Biochemist: Our target is the YCII-related domain-containing protein from Phycisphaerales bacterium, and the binder is a nanobody, with both chains numbered sequentially from their first residue.
Target sequence: MKFVILLEKTASPDAFQAVVPDHVAYMDDLHRRGALIAGGPFQDGRGGMVIIEAGDAAAARAIAQADPFIARGVETYSLRTWMVLTPVGPELLTRDGT
Starting nanobody sequence: QVKLQQSGGGLVQPGGSLRLSCAASESVPDILSKGWYRQAPGNQRELVATILSDGSTDYADSVKGRFTISRDNAKNTVYLQMNNLEPGDTAVYYCNLMVRLSRFGPYDYWGQGTQVTVSS

In silico complex, binder last:
């Protein structure tokens, strides 16, 4: 099942930036586990979105709550189950598949 | 270590113009975007303008037609031309450089901020 994690910044830029390396390491871990579908910041600079694969809503919530951004309180989140209706376009994936 | 040097702020009358500059201390690889944000007292920092690596631009609705973002990649510099300034444009303006830290996340460099005051 796919879930959308919507992130909203709640901390000063300095406090947020201090957590970034740990968040990046967590995203790498999700990717290695096959749980990371896509992620990135919004252009308005106020948050981001992470799309994950999980077995159920409880597993998805555990993934979200373990994110260093959320666990250390530099972002709040919402979690929604996402039913993928359309085909995934090639532009969502890396251009050369890497 | 990258530092962003901001310049060009100050006090102007309504209808006036200012040009903000932001120079990076060194060339930075893997730039995703360059931008300008602003924060008035009691408000959240908000996007003003961005320019993506492909040169496409986006603006906040409140500044469209009055503000123009541009860049000089040879000088590692981004500019904000602000025309027809209004009292509502009064804020601290921050430049931003967003880079790809890794394939798993971006990293932001922020300037220290410069005050822009529009006073009648």
Every structure and every binding effect we discuss is computed; nothing here has been measured. The first round makes two mutations in CDR3, P106->K and Y109->F. What do the old residues touch, and how does the pair fare?

Structural biologist: P106 rests against the target's P41, while Y109 makes only slight contact with the target's Q17. The double mutant comes out behind the parent sequence in the prediction, so the parent sequence stays as it is. The model gives no reliable placement for the new side chains, so there are no new contacts to read. One plausible cost is putting lysine's charge beside nonpolar P41, but the two mutations arrive together and neither can be blamed alone.

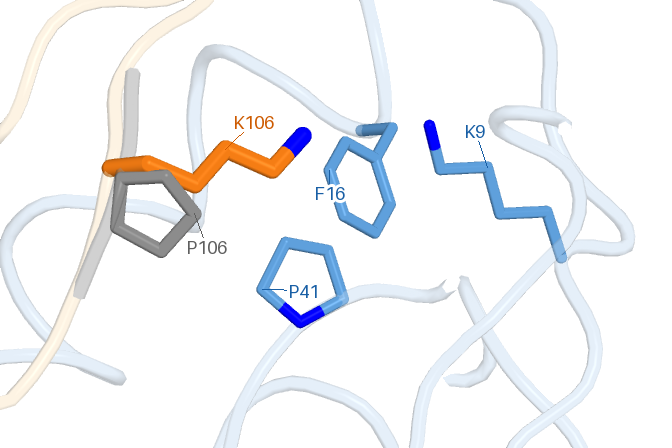
Close-up of P106->K with the old side chain in gray, the new one in orange and the target's K9, F16 and P41 in blue. Throughout, dashed lines are the polar contacts of just the one model drawn; only those that persist from model to model count as bonds in the text.

Biochemist: Next is S102->R, also in CDR3. Serine is small, and it just grazes the target's V24. What does a long, charged side chain do there?

Structural biologist: The modelled interaction gets weaker, and S102 is kept. Again the new side chain has no trustworthy position. Arginine is much bulkier than serine, so it may crowd this version of the loop, though that is only an inference.

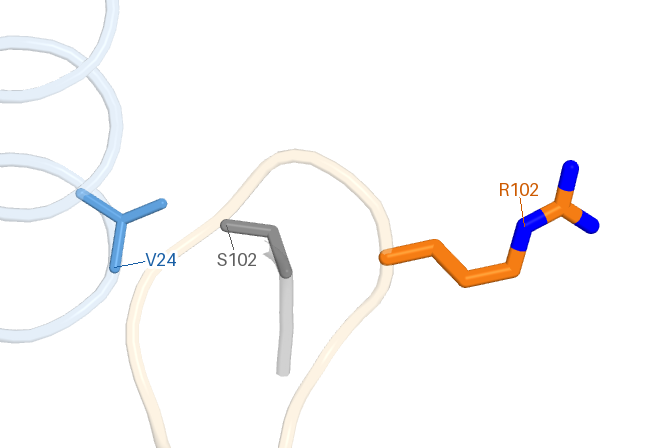
Close-up of S102->R, the variant laid onto the earlier design's pose, with the target's V24.

Biochemist: Now CDR2. T50 hydrogen-bonds to the target's Q43 and also lies against it. The mutation is T50->L, which is similar in size but entirely nonpolar. Does contact alone suffice?

Structural biologist: Not by the model: the change is predicted to be damaging, and T50 remains. The leucine's own contacts can't be read with confidence. What is certain is that its side chain can't hydrogen-bond, so the likely loss is threonine's polar partnership with Q43.

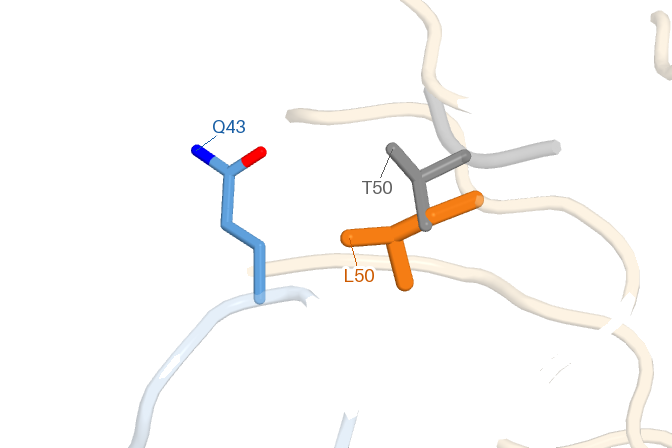
Close-up of T50->L with the target's Q43.

Biochemist: Staying in CDR2, D58->S swaps a charged side chain for a smaller, neutral one. D58 has only a light touch on the target's Q43. Does it matter?

Structural biologist: It seems to. The serine variant is less likely to bind, by the model, and the parent sequence is unchanged. No dependable new contact emerges. Serine is shorter and lacks the negative charge, and either difference could count, but so slight a contact doesn't really explain the result.

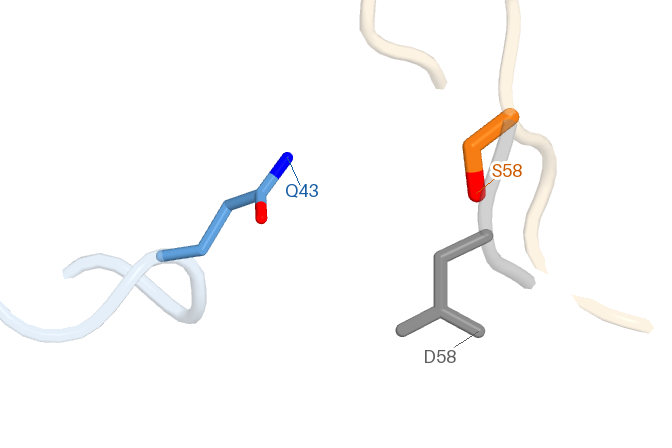
Close-up of D58->S with the target's Q43.

Biochemist: Back to CDR3 for F104->Y, which adds one hydroxyl to an aromatic ring. What surrounds F104?

Structural biologist: Four target residues: M27, D28, H31 and L36. With tyrosine there, the prediction shows a loss, and F104 is retained. The model doesn't place the new ring securely. My inference is that the added polar group suits the greasy part of this pocket, M27 and L36, less well than plain phenylalanine does.

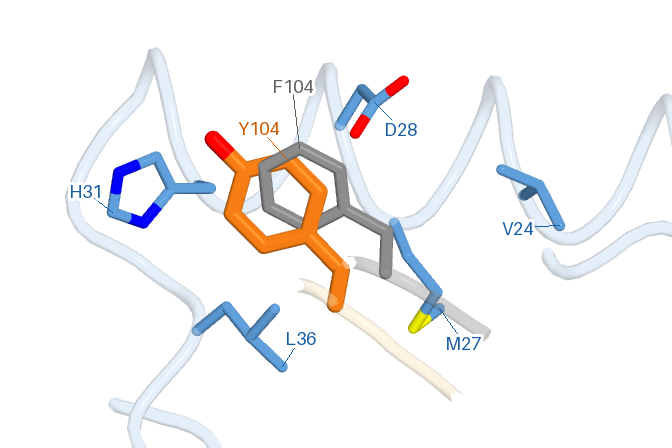
Close-up of F104->Y with the target's V24, M27, D28, H31 and L36.

Biochemist: The following round does the reverse chemistry twice, removing hydroxyls with Y107->F and Y109->F. Y107 lies against the target's Q17 and V20, and Y109 only brushes Q17.

Structural biologist: This pair also ranks behind the parent sequence, so both tyrosines stay. The new contacts are too uncertain to describe. Both mutations take a polar group away from the neighborhood of polar Q17, which may be the cost. Whether position 107, position 109 or both are responsible can't be said.

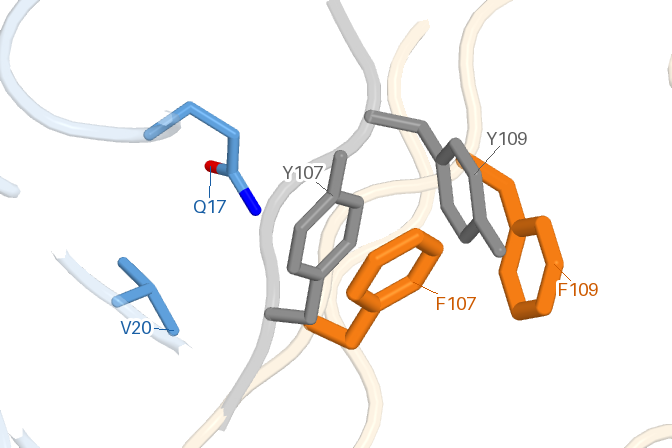
Close-up of Y107->F and Y109->F with the target's Q17 and V20.

Biochemist: Suppose position 107 changes by itself, and more drastically: Y107->R. The ring gives way to a flexible, positively charged chain facing the same Q17 and V20.

Structural biologist: A predicted loss, and Y107 is kept. The arginine has no clear resting place in the model. Since this is a single mutation, the effect belongs to position 107: arginine gives up the aromatic surface and brings a charge close to nonpolar V20, which probably suits this patch poorly.

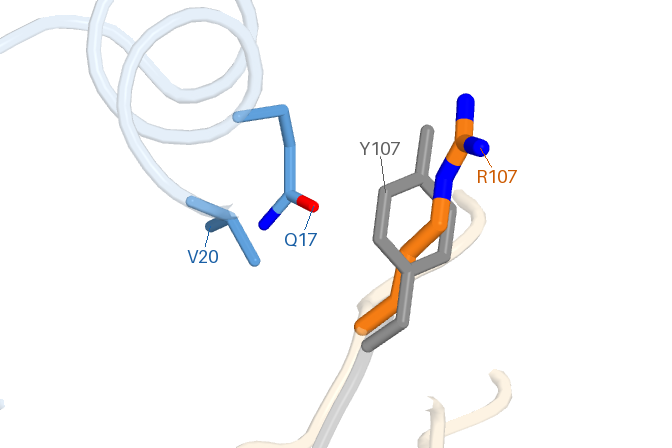
Close-up of Y107->R with the target's Q17 and V20.

Biochemist: Another pair in CDR3: L101->F and Y107->W. L101 sits against the target's V24, and Y107 still covers Q17 and V20. Both replacements are larger and aromatic. What does the model say?

Structural biologist: The double mutant comes out ahead in the prediction and becomes the new parent sequence, carrying F101 and W107. F101 now reaches the target's P21 as well as V24. W107 keeps Q17 and V20 and adds P21, while the unchanged F104 gains contact with V24. Wider aromatic surfaces over a nonpolar patch are the likely reason, though the two mutations aren't separated here.

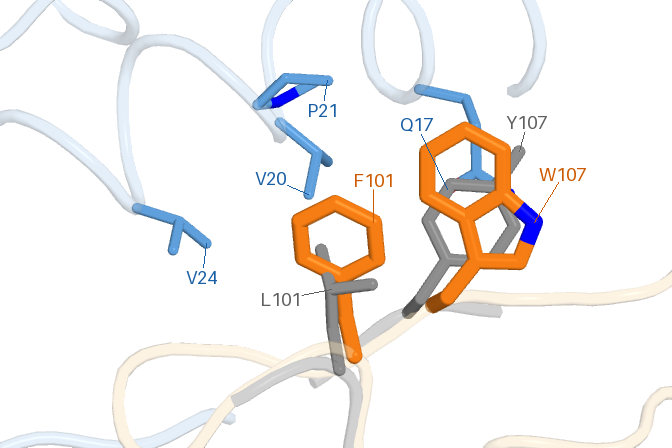
Close-up of Y107->W and L101->F with the target's Q17, V20, P21 and V24.

Biochemist: With that new background, S102->R returns. S102 still makes only a marginal contact with the target's V24. Do the new aromatic neighbors alter the answer?

Structural biologist: The answer is again unfavorable, and this time the predicted loss is large. S102 stays, and F101 and W107 are carried on. The arginine's position isn't reliable, so no contact accounts for the size of the drop. Crowding is again a reasonable guess, now with bulkier side chains in the same loop.

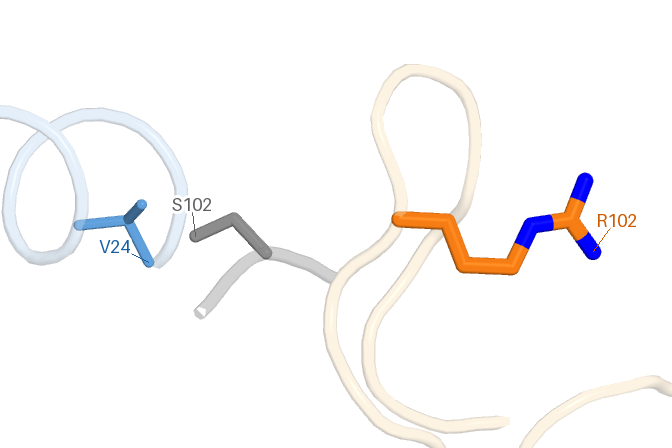
Close-up of S102->R, the variant laid onto the earlier design's pose, with the target's V24.

Biochemist: Position 106 comes up again, this time as P106->A. The proline leans on the target's P41, and alanine has less to offer it. Is that a problem?

Structural biologist: Evidently not in the model: the modelled interaction gets stronger, and A106 joins F101 and W107 in the parent sequence. Yet the direct contact shrinks, with A106 only skimming the target's V20 and P41. Contacts therefore don't explain the gain. Proline is rigid and alanine is not, so an easier loop shape is one possible reason.

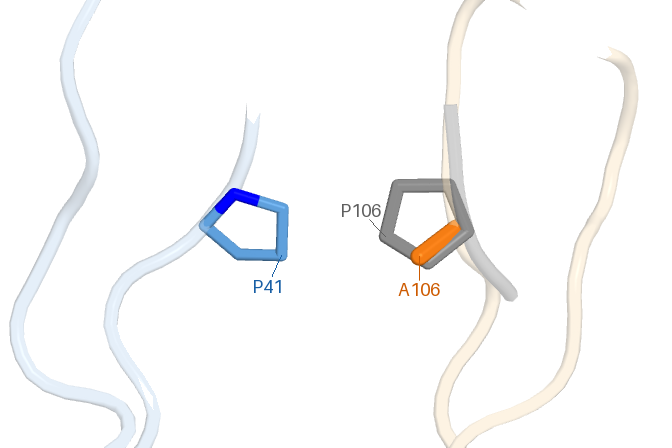
Close-up of P106->A with the target's P41.

Biochemist: Then a round with one mutation in each of two loops: D58->S in CDR2 and W107->L in CDR3. D58 has its faint contact with Q43, and W107 covers the target's Q17, V20 and P21.

Structural biologist: This pair falls far behind in the prediction, and the parent sequence keeps D58 and W107. S58 has no lasting contact with the target, and L107 retains Q17 and V20 but loses P21. Elsewhere, binder residue L47 lets go of the target's D44, and T50 loses its hydrogen bond to Q43. Two contacts appear, Q44 of the binder against the target's R46 and a salt bridge from the binder's D108 to the target's K9, but they don't rescue the score of the model. Leucine's smaller, non-aromatic surface may contribute; the shares of the two mutations stay unknown.

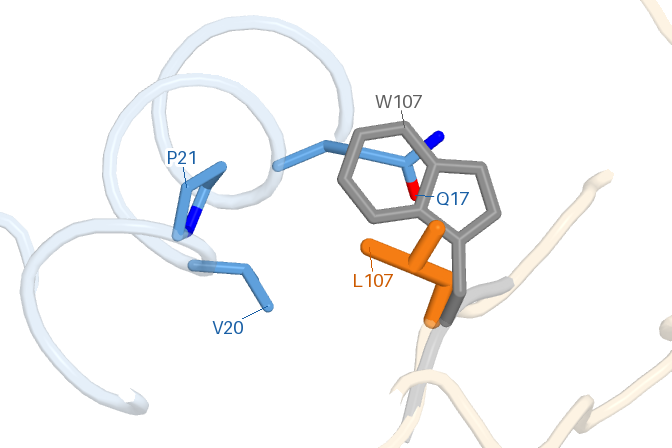
Close-up of W107->L with the target's Q17, V20 and P21.

Biochemist: What if position 107 goes back to an aromatic residue? This round has W107->Y together with R103->Y. R103 has glancing contacts with the target's H31 and D96.

Structural biologist: Also much less likely to bind, by the model, so W107 and R103 remain. Y107 holds Q17 and V20 but not P21, and Y103 finds no stable partner on the target. The binder's L52 does move against Q43, and D108 again pairs with K9, without making up the difference. Tyrosine's smaller ring system and the lost arginine charge are both candidates, and this round can't choose between them.

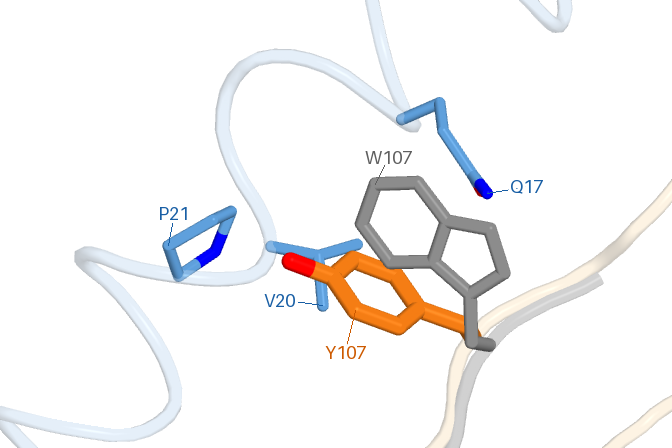
Close-up of W107->Y with the target's Q17, V20 and P21.

Biochemist: R103 changes again, now with its charge and bulk both removed: R103->A, paired with D108->N. D108 makes a hydrogen bond to the target's Q17 through its backbone. Can asparagine preserve that?

Structural biologist: It does preserve it, since the bond doesn't depend on the side chain. Even so, the pair is predicted to be damaging, and both original residues stay. A103 has no steady contact with the target. Each mutation removes a charge, which could matter on a surface with charged residues nearby, but the effects can't be divided.

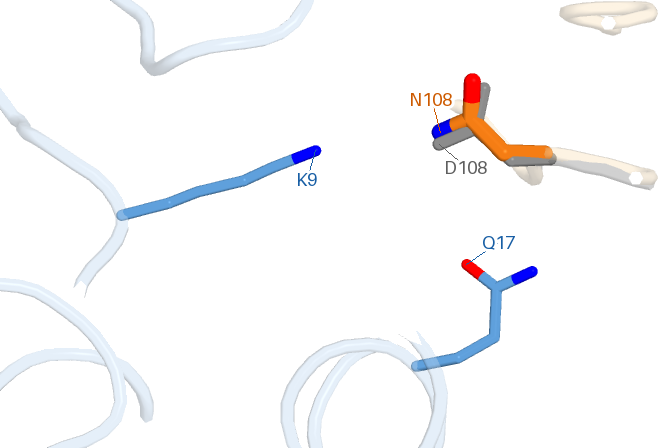
Close-up of D108->N with the target's K9 and Q17.

Biochemist: Position 106 once more, starting from alanine: A106->D. The alanine has only light contact with the target's V20 and P41, so is there room for an acid?

Structural biologist: The model predicts a large loss, and A106 is kept. It offers no trustworthy placement for the aspartate. With a single mutation the effect is clearly tied to this position, and a negative charge facing nonpolar V20 and P41 is the probable difficulty.

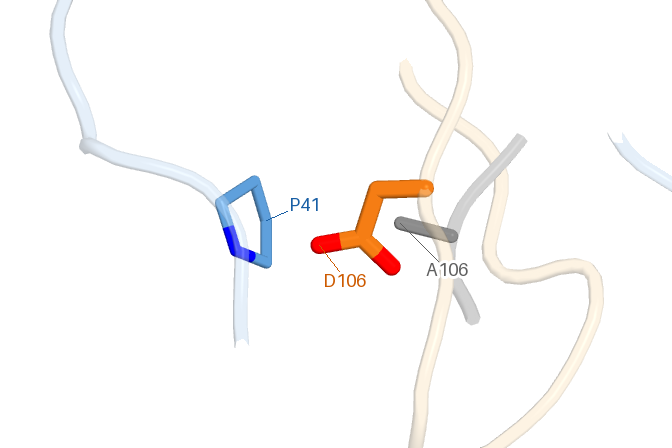
Close-up of A106->D with the target's P41.

Biochemist: S102->R appears yet again. The serine's touch on V24 is as slight as ever, but the parent sequence now has A106 where it had P106. Does that one difference count?

Structural biologist: Apparently so: the mutation is now predicted to be advantageous, and R102 enters the parent sequence with F101, A106 and W107. R102 lies against the target's V24, and its neighbor R103 forms a salt bridge with the target's D28. In exchange, F104 gives up V24 and L36. As A106 is the only change since the previous attempt, the benefit of R102 depends on its setting. Perhaps the loop accommodates arginine more easily without the rigid proline.

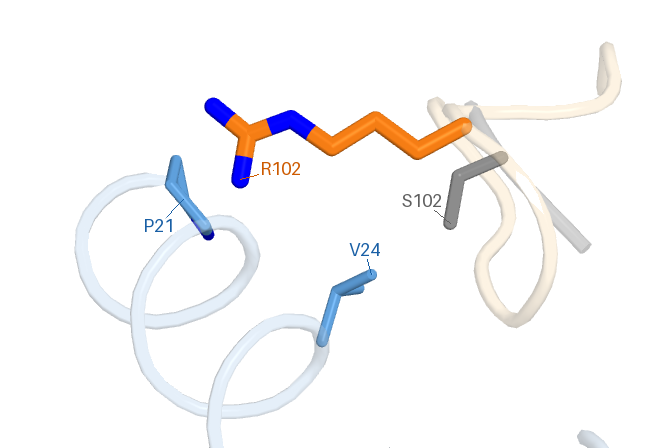
Close-up of S102->R with the target's P21 and V24.

Biochemist: The next pair is R102->K, which keeps the positive charge, and F104->D, which trades a ring for an acid. R102 covers V24, and F104 sits among the target's M27, D28 and H31.

Structural biologist: The double mutant drops far below the parent sequence in the prediction, so R102 and F104 stay. K102 still packs against V24, and L47 picks up contact with Q43. D104, however, ends up close to the target's D28, and two negative charges repel. That repulsion, plus the lost aromatic surface, is the likelier cause, although the lysine isn't tested separately.

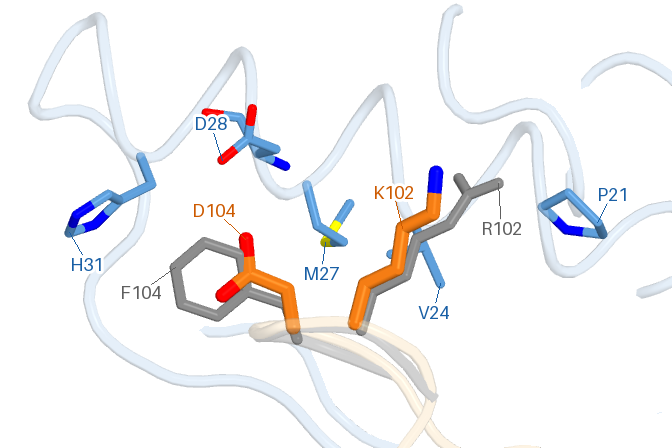
Close-up of F104->D and R102->K with the target's P21, V24, M27, D28 and H31.

Biochemist: And F101->L, which restores the original residue at that position in the current background? F101 now covers the target's V20, P21 and V24.

Structural biologist: The reversal is predicted to weaken binding, and F101 is retained. L101 only lightly meets V20 and V24 and no longer reaches P21. F104 regains L36, but the salt bridge between R103 and D28 disappears. The smaller, non-aromatic side chain probably covers too little of the nonpolar patch.

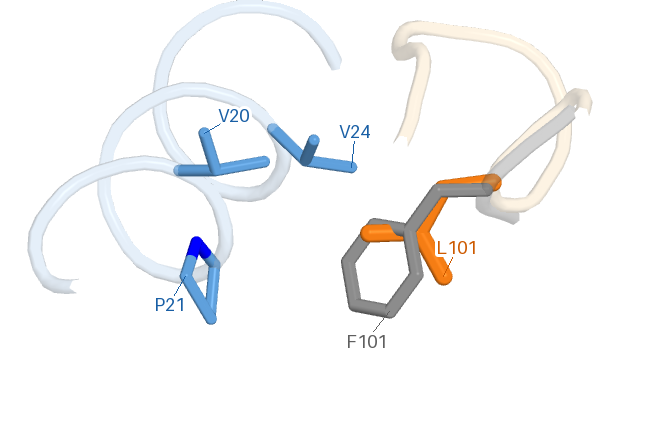
Close-up of F101->L with the target's V20, P21 and V24.

Biochemist: So which sequence is the overall best, and how far is it from where we began?

Structural biologist: It is the parent sequence after the second-to-last gain is joined by R102: four mutations from the start, L101->F, S102->R, P106->A and Y107->W. By the model, it is far more likely to bind than the starting nanobody, though whether it really binds is unknown.
Final nanobody sequence: QVKLQQSGGGLVQPGGSLRLSCAASESVPDILSKGWYRQAPGNQRELVATILSDGSTDYADSVKGRFTISRDNAKNTVYLQMNNLEPGDTAVYYCNLMVRFRRFGAWDYWGQGTQVTVSS

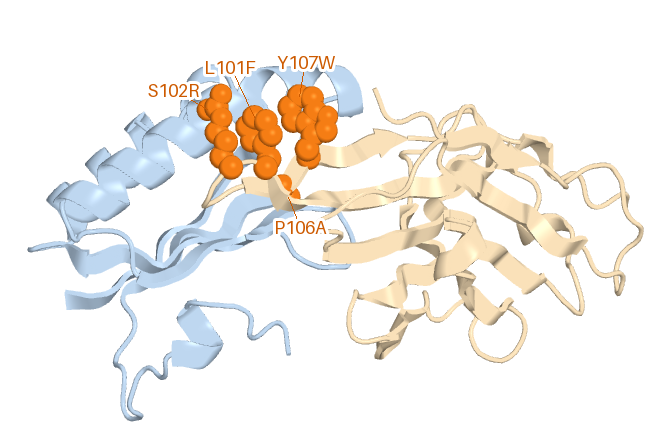
The whole final complex, with the target in pale blue, the binder in pale orange and the side chains that differ from the start as orange spheres.

Biochemist: What, then, does this target want from a binder?

Structural biologist: The predictions favor a broad aromatic surface from CDR3 over the target's Q17, V20, P21 and V24. At 101, phenylalanine is preferred to leucine, and the single reversal supports that directly. At 107, tryptophan looks best, but it arrives with F101 and its replacements come with other mutations, so its own share is uncertain. Arginine at 107 is disfavored even alone.

Position 104 wants plain phenylalanine against M27, D28 and H31. Tyrosine is predicted to be worse, and an acid near D28 looks like a poor choice, though it is tried only alongside R102->K.

Biochemist: And the smaller or polar positions?

Structural biologist: Position 106 favors small, neutral alanine. Aspartate is clearly disfavored there; lysine also does badly, but only in a pair. Position 102 depends on context: arginine is favored with A106 and disfavored with P106. Keeping R103 seems wise, as it can pair with D28, yet both of its replacements are tested in company.

In CDR2, T50 should keep its hydrogen bond to Q43, and D58 is better left as aspartate, for reasons the contacts don't make clear. L47 and M98 also touch the target, at D44 and P41, but no round changes them, so their importance is untested. The broader lesson is to match nonpolar patches with aromatic surface, keep acids away from D28, and retry a mutation when its neighbors change.